# Shaping a nanobody against a bacterial antitoxin

A mostly helical site on this bacterial antitoxin posed a problem of mixed chemistry. Oily side chains, including tryptophan and several leucines, lay among polar and charged ones, so a binder had to cover the former without stranding the latter away from water. Every structure and outcome described here was computed from models of the interface, and none was measured.

Target sequence: MNAITTQTAKDDLDNLVDRVNTSPEPKILQNADGQQAVLISLAEFNAWQETIHLLSNPANANRLLQSIQDAEAGKFTEHALIEG

Starting nanobody: EVQLVESGGGLVQPGGSLRLSCAASGSISSLNFMAWYRQAPGKGRELVAGIRSDGRIDYADSVKGRFTISRDNAKNTLYLQMNSLRPEDTAVYYCAFLNVNFARLRLDLYWGQGTLVTVSS

A model of the two together, with the target as the first chain:
Amino acid sequence: MNAITTQTAKDDLDNLVDRVNTSPEPKILQNADGQQAVLISLAEFNAWQETIHLLSNPANANRLLQSIQDAEAGKFTEHALIEG
Amino acid sequence: EVQLVESGGGLVQPGGSLRLSCAASGSISSLNFMAWYRQAPGKGRELVAGIRSDGRIDYADSVKGRFTISRDNAKNTLYLQMNSLRPEDTAVYYCAFLNVNFARLRLDLYWGQGTLVTVSS
Repeated sequence: MNAITTQTAKDDLDNLVDRVNTSPEPKILQNADGQQAVLISLAEFNAWQETIHLLSNPANANRLLQSIQDAEAGKFTEHALIEG
Repeated sequence: EVQLVESGGGLVQPGGSLRLSCAASGSISSLNFMAWYRQAPGKGRELVAGIRSDGRIDYADSVKGRFTISRDNAKNTLYLQMNSLRPEDTAVYYCAFLNVNFARLRLDLYWGQGTLVTVSS
């Protein structure tokens, strides 16, 4: 994961916006104090909003729990699919 | 990482009330879902109530009108006010946190250690 300094981002901001809209990879920004932020396209953010909305429905939330229980019982690793 | 600490469980009589708390700390994104699940002896975990980061709330039918979920975004703390408790509500209550990890484009699911609620005469 490659972090871009905020100084570099200031010099290249339009290109950074273009790159997150034309590539699926998020960009990590880091300031001089070591604080980090993620730059993603609005389309990617909206897609994640819809995903959370669907999973937060009570029926889906219960089914998500069952899928994780099955993975923990050795059927497959749900954890590996969810985290980085 | 996200860490969850539940508290507030205990023994109460039927008709009584309890308030559960779950404090979340760590790397919390702007898109997440916090929820209370419960597990009665010999049963699987089931959803009790959930609240999204945008404030949308859902309840299981069995607790509607009796339980109220809320969150304090400044403290990243989830609450469950449980009123009119019944013996059927006896369970270990778990805080769950579903977090969108934008840096990895993944969903992370975290669980607390659980807090016991016993409703008995």

Numbering runs sequentially along each chain rather than by an antibody scheme. Initially, the binder's CDR1 and CDR3 gathered around target Trp48, its CDR2 met target His53, Ser56 and Pro58, and its framework leaned on target Leu65.

## Step 1

Per the model, changing binder Phe102 to Tyr, Leu105 to Asp and Arg106 to Lys probably impaired recognition. Phe102 had nestled among target Val38, Ile40, Phe45 and Trp48, Leu105 had met target Pro26 and Glu44, and Arg106 had grazed target Trp48. The variant could not be placed reliably, leaving the cause unclear.

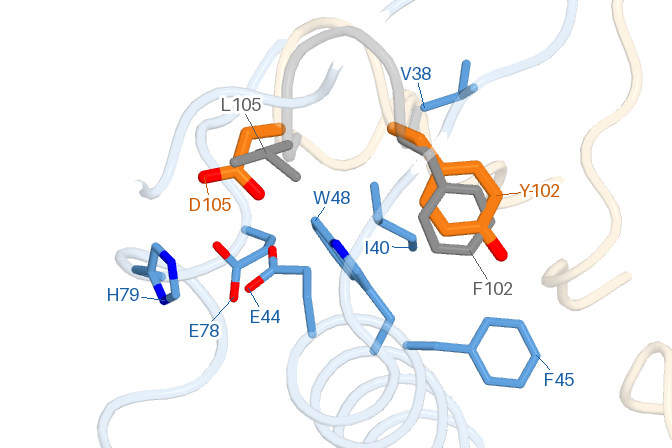
Phe102 to Tyr and Leu105 to Asp, with old side chains gray, new ones orange, and target residues including Glu44 and Trp48 blue. Here and below, any dashes link polar atoms that lie close in one sampled model; a bond that most other predictions lack is treated as absent in the text.

## Step 2

Changing binder Leu31 to Ile, Leu107 to Asn and Leu109 to Asp produced looser predicted binding than the current lead. The leucines had respectively covered target Phe45, Trp48 and Gln49; Trp48 again; and Ile68. No dependable arrangement emerged, perhaps because two polar replacements together covered that oily surface poorly.

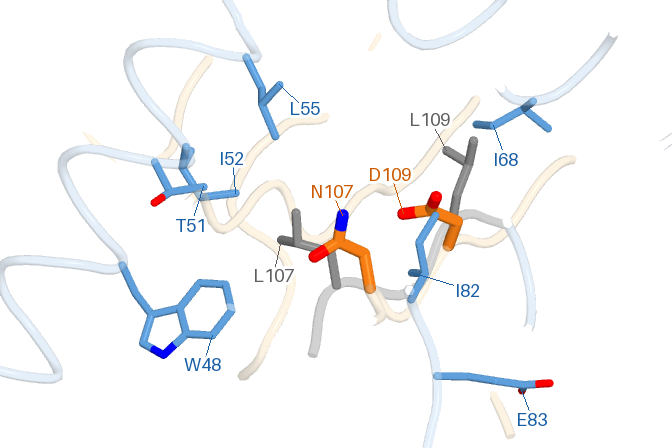
Leu107 to Asn and Leu109 to Asp, overlaid on the earlier pose near target Trp48 and Ile68.

## Step 3

When binder Arg52 to Gly, Phe102 to Tyr, Leu105 to Asp and Arg106 to Lys were introduced, predicted binding improved, and all four were carried forward. Only the glycine distinguished this from step 1, so it made the difference in that background.

Arg52 had hydrogen-bonded to target His53, whereas Gly52 merely brushed target Ile52. Removing the long side chain plausibly allowed the accompanying shift in pose, which brought binder Arg56 against target His53 and gave binder Tyr37 a hydrogen bond to target Asn62 instead of Ala61. Tyr102 kept its predecessor's neighbors, and Lys106 stayed peripheral. Asp105 accepted a hydrogen bond from target Trp48, though it sat near the like charge of target Glu44.

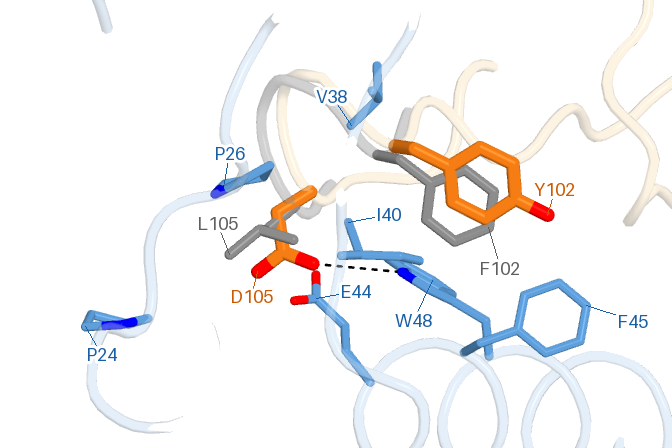
Phe102 to Tyr and Leu105 to Asp beside target Ile40, Glu44 and Trp48.

## Step 4

The variant with binder Arg104 to Tyr and Asp105 to Gly was likely to bind much less avidly than the current lead. Arg104 had no consistent partner, while Asp105 had its hydrogen bond to target Trp48. The geometry was unresolved, but glycine's side-chain-free backbone could not be expected to replace that bond.

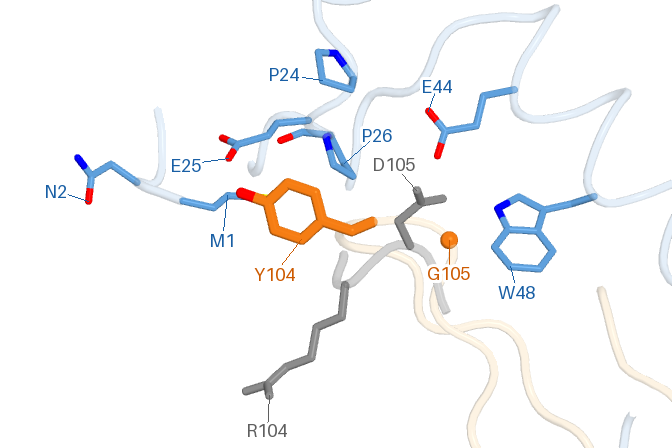
Arg104 to Tyr and Asp105 to Gly, overlaid on the earlier pose near target Glu44 and Trp48.

## Step 5

In the calculations, binder Phe33 to Glu with Asp105 to Tyr appeared to compromise binding severely. Phe33 had rested on target Leu55 and Ala61, an unpromising setting for a carboxylate. Tyrosine would relieve the repulsion from target Glu44 but remove the carboxylate bonded to target Trp48. Without a credible pose, these explanations remained conjecture.

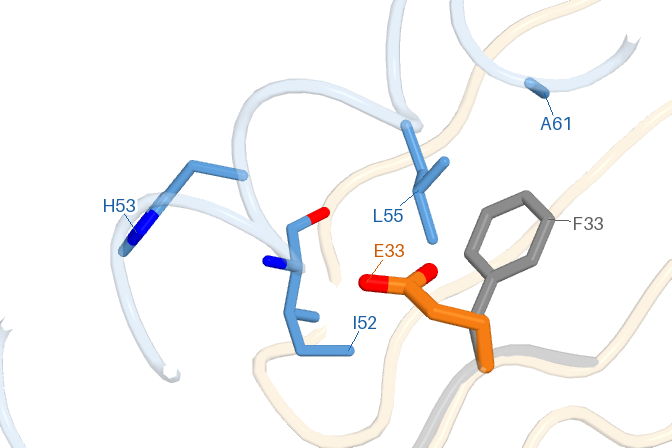
Phe33 to Glu, overlaid on the earlier pose near target Leu55 and Ala61.

## Step 6

Changing binder Phe33 to Trp, Lys106 to Trp and Leu109 to Val probably impaired recognition greatly, according to the model. Lys106 had only skimmed target Trp48, and Leu109 had touched target Leu65, Ile68 and Gln69. The complex was poorly defined, although an indole at binder position 33 may have been too large beside target Leu55 and Ala61.

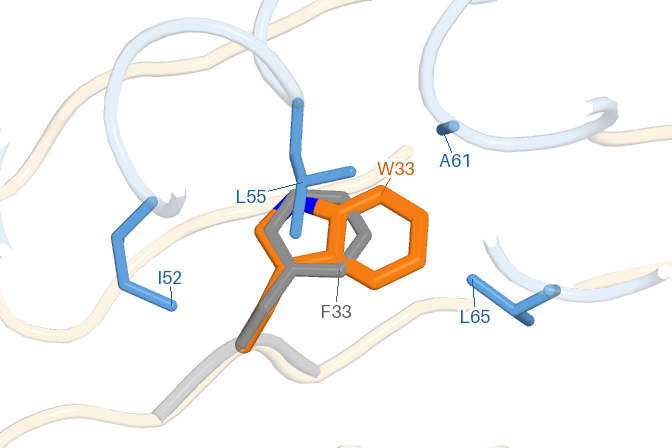
Phe33 to Trp, overlaid on the earlier pose near target Leu55, Ala61 and Leu65.

## Step 7

Binder Asn32 to Val, Leu98 to Asp, Ala103 to Ile and Asp105 to Tyr together produced much looser predicted binding. Asn32 and Ala103 had made only glancing contacts, and no trustworthy structure showed their replacements. Likelier liabilities were a charge where Leu98 had met target Ile68, and the removal of Asp105 from target Trp48.

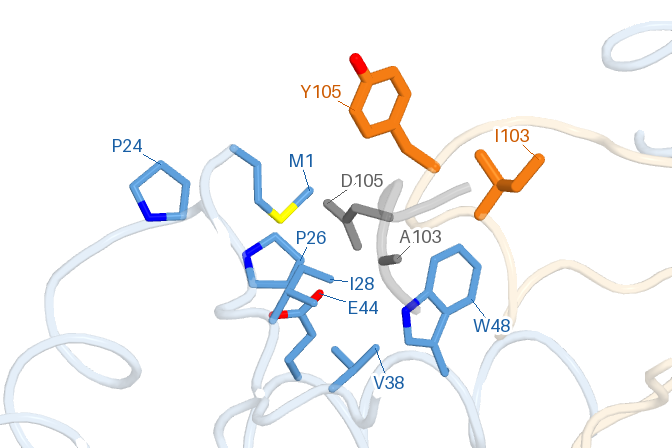
Asp105 to Tyr and Ala103 to Ile, overlaid on the earlier pose near target Pro26, Val38 and Trp48.

## Step 8

When binder Asp54 to Ser, Asp58 to Tyr, Asp105 to Pro and Lys106 to Arg were introduced, predicted binding declined steeply. Asp54 and Asp105 had hydrogen-bonded to target His53 and Trp48, respectively, and Asp58 had adjoined target Ser56 and Pro58. Disturbing both bonds may have mattered, but the variant's placement was uncertain.

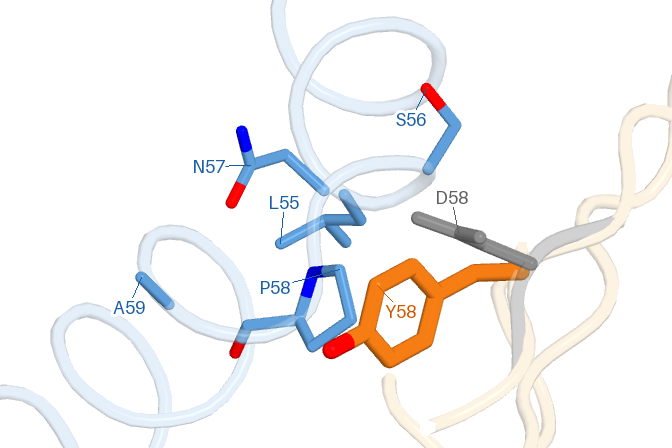
Asp58 to Tyr, overlaid on the earlier pose near target Ser56 and Pro58.

## Step 9

The variant with binder Arg104 to Phe and Leu107 to Phe was expected to bind far less avidly. Arg104 had lacked a regular contact, while Leu107 had fitted among target Trp48, Leu64 and Ile68. No convincing pose formed, and a rigid ring may have suited that recess less well than an aliphatic chain.

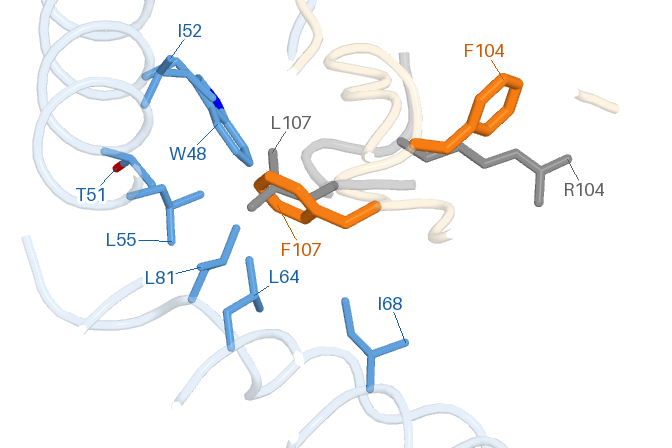
Leu107 to Phe and Arg104 to Phe, with target Trp48, Leu64 and Ile68.

## Step 10

In the model, binder Leu31 to Asn, Asp58 to Tyr, Tyr102 to Leu and Ala103 to Leu appeared to compromise binding badly. Leu31 and Tyr102 had both lain against target Phe45 and Trp48, so the edits plausibly thinned the cover on those rings. The variant's orientation was too doubtful to apportion blame.

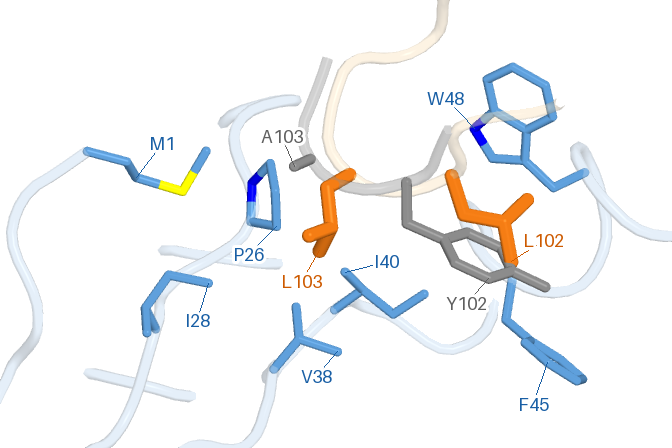
Tyr102 to Leu and Ala103 to Leu near target Val38, Phe45 and Trp48.

## Step 11

Per the model, changing binder Asn32 to Val, Ile57 to Leu and Leu107 to Met probably enhanced recognition greatly, and this became the current lead. Where Asn32 had grazed target Ile52, Val32 settled against both Ile52 and Leu55, a natural match for an apolar side chain. Position 57 gained a faint contact with target Pro58, and Met107 kept target Trp48 and Leu64 while releasing Ile68.

The pose moved, bringing binder Phe33 onto target Pro58, Asn62 and Leu65 and pulling binder Leu31 away. No edit could be credited alone, and valine had not rescued step 7.

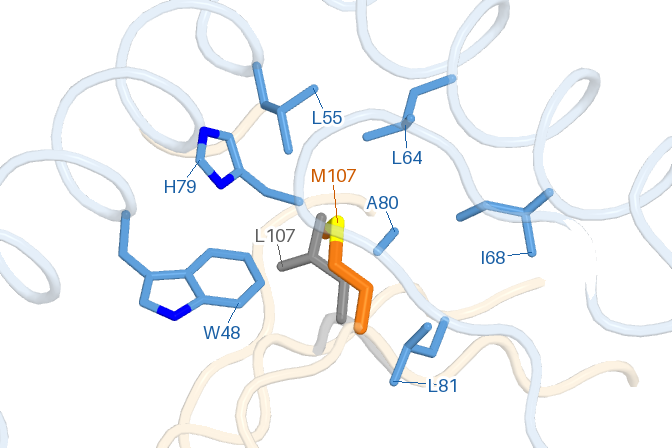
Leu107 to Met among target Trp48, Leu55 and Leu64.

## Step 12

Binder Leu57 to Ser with Leu98 to Asp produced far looser predicted binding than the current lead. Both leucines had made light contacts, the first with target Pro58 and the second with target Ala61, Leu64 and Ile68. The modelling gave no firm structure, but, as in step 7, burying a charge at binder position 98 may have been costly.

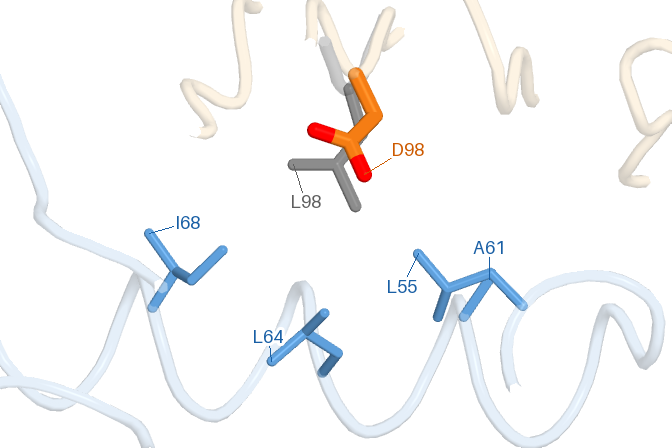
Leu98 to Asp, overlaid on the earlier pose near target Ala61, Leu64 and Ile68.

## Step 13

When binder Gly52 to Ile, Val100 to Ile and Ala103 to Asn were introduced, predicted binding fell sharply. Gly52 had lain just beside target Leu55, Ser56 and Pro58, and Val100 against target Trp48 and Ile52. Although the new contacts were unknown, crowding at binder position 52 would agree with the earlier benefit of removing arginine.

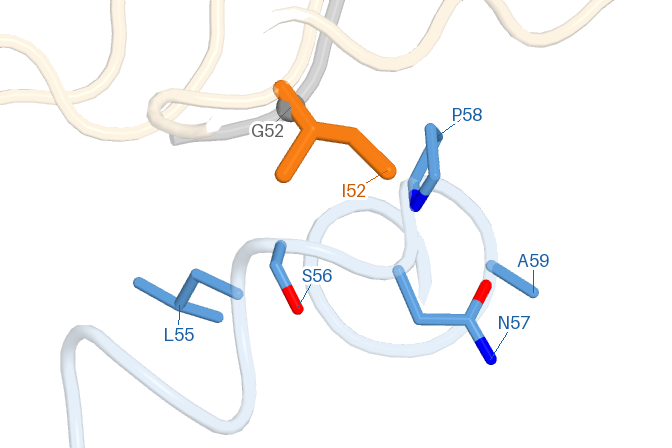
Gly52 to Ile, overlaid on the earlier pose near target Leu55, Ser56 and Pro58.

## Step 14

The variant with binder Phe33 to Tyr, Ser53 to Thr and Asp54 to Gly was likely to bind much less avidly. Ser53 had hydrogen-bonded to the target backbone at Ile52, Leu55 and Ser56, and Asp54 had touched target Ser56. No reliable complex resulted. An extra methyl in that network, or a hydroxyl on the buried Phe33 ring, may have lacked room.

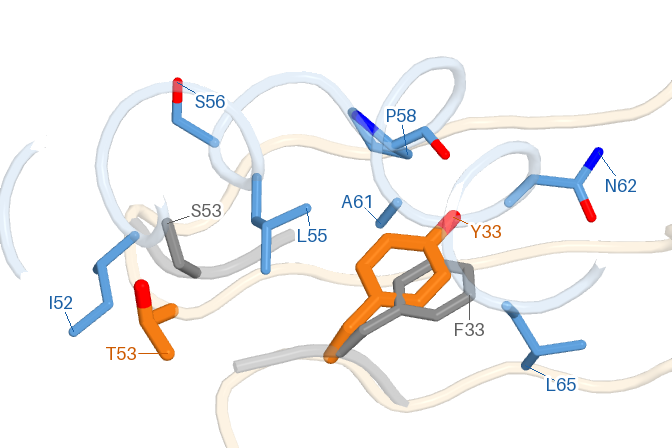
Ser53 to Thr and Phe33 to Tyr, overlaid on the earlier pose near target Ile52, Ser56 and Asn62.

## Step 15

Computationally, binder Phe33 to Leu with Arg104 to His appeared to compromise binding. Phe33 had spanned target Pro58, Ala61, Asn62 and Leu65, but leucine reached only Pro58, and position 104 lost its faint touch on target Met1. The pose shifted, and despite some new contacts, binder Ser53 lost its bonds to target Ile52 and Leu55. The smaller residue at position 33 seemed a poorer support for the interface.

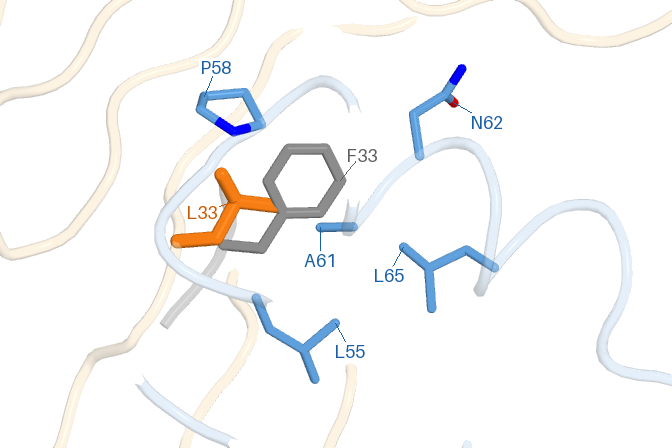
Phe33 to Leu facing target Pro58, Ala61, Asn62 and Leu65.

## Step 16

Changing binder Leu31 to Phe and Leu109 to Ser probably enhanced recognition in the model, and both edits were kept. Position 31 had no persistent contact before or after. Leu109 had pressed against target Leu65, Ile68 and Gln69, whereas serine only skimmed the first two. Binder Leu98 took over from Phe33 on target Leu65, but the contacts did not really explain the gain.

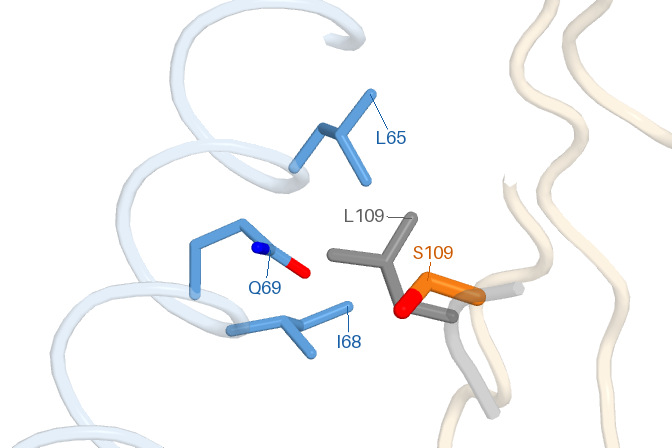
Leu109 to Ser beside target Leu65, Ile68 and Gln69.

## Step 17

Binder Val32 to Glu, Asp58 to Ile and Ala96 to Tyr produced much looser predicted binding, with no well-defined pose. Val32 had covered target Ile52 and Leu55, poor partners for a charge. Asp58 had met target Pro58, and tyrosine may have crowded target Leu65, which Ala96 had just reached.

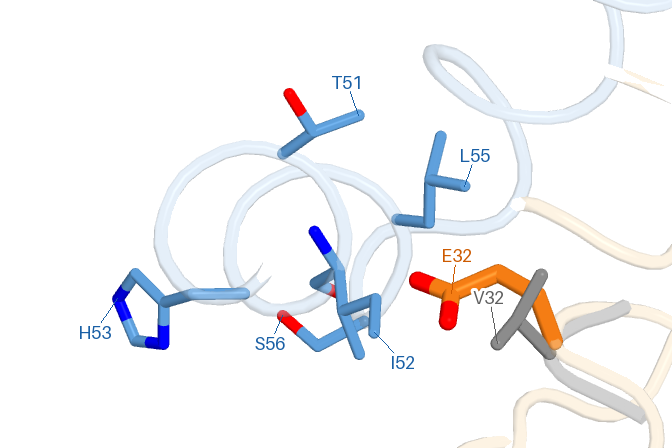
Val32 to Glu, overlaid on the earlier pose near target Ile52 and Leu55.

## Step 18

When binder Asp58 to Met, Val100 to Leu, Ala103 to Leu and Lys106 to Met were introduced, predicted binding declined greatly. Locally, little looked amiss: Met58 added target Ser56, Leu103 firmed up contacts with target Pro26, Ile28 and Val38, and positions 100 and 106 kept their partners. However, the pose shifted, separating binder Val32 from target Leu55 and binder Phe33 from target Pro58, and breaking binder Tyr37's hydrogen bond to target Asn62. Those losses presumably outweighed the added packing.

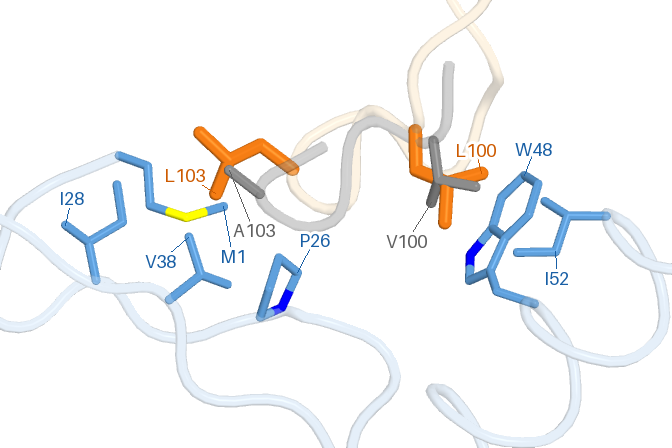
Ala103 to Leu and Val100 to Leu near target Pro26, Val38, Trp48 and Ile52.

## What the target wanted

The best design came from step 16 and combined the edits of steps 3, 11 and 16. It was predicted to bind far better than the start, with moderate confidence in its interface.

Final nanobody: EVQLVESGGGLVQPGGSLRLSCAASGSISSFVFMAWYRQAPGKGRELVAGIGSDGRLDYADSVKGRFTISRDNAKNTLYLQMNSLRPEDTAVYYCAFLNVNYARDKMDSYWGQGTLVTVSS

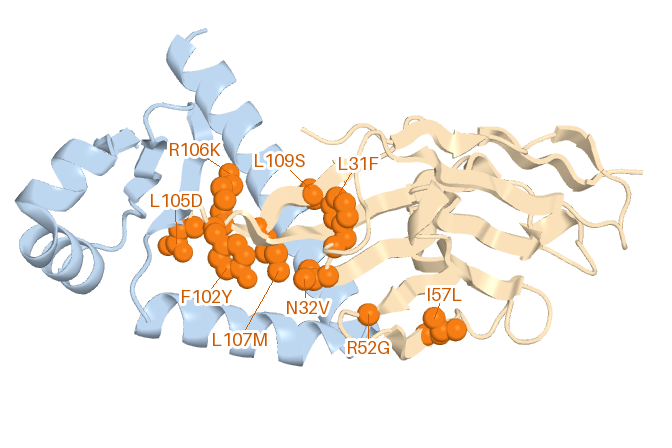
The final complex, with the target pale blue, the binder pale orange, and side chains differing from the start as orange spheres.

The predictions favored closely fitted apolar cover. Target Trp48 was enclosed by binder Val100, aromatic Tyr102 and flexible Met107, while target Ile52 and Leu55 met compact binder Val32. Target Pro58 and Ala61 met binder Phe33, which no variant replaced to advantage, and target Leu65 lay against binder Tyr37, Leu98 and Trp111.

The favored design also left room at binder Gly52 and made specific hydrogen bonds: binder Ser53 to the target backbone, Tyr37 to target Asn62, Tyr102 to target Gln49, and Asp105 to target Trp48, despite nearby Glu44.

Because edits came in groups, individual preferences remained inferences. On balance, the predictions argued against charges at binder positions 32, 33 and 98, bulk at 52, replacing Asp105, and adding hydrophobic bulk at the expense of the central contacts.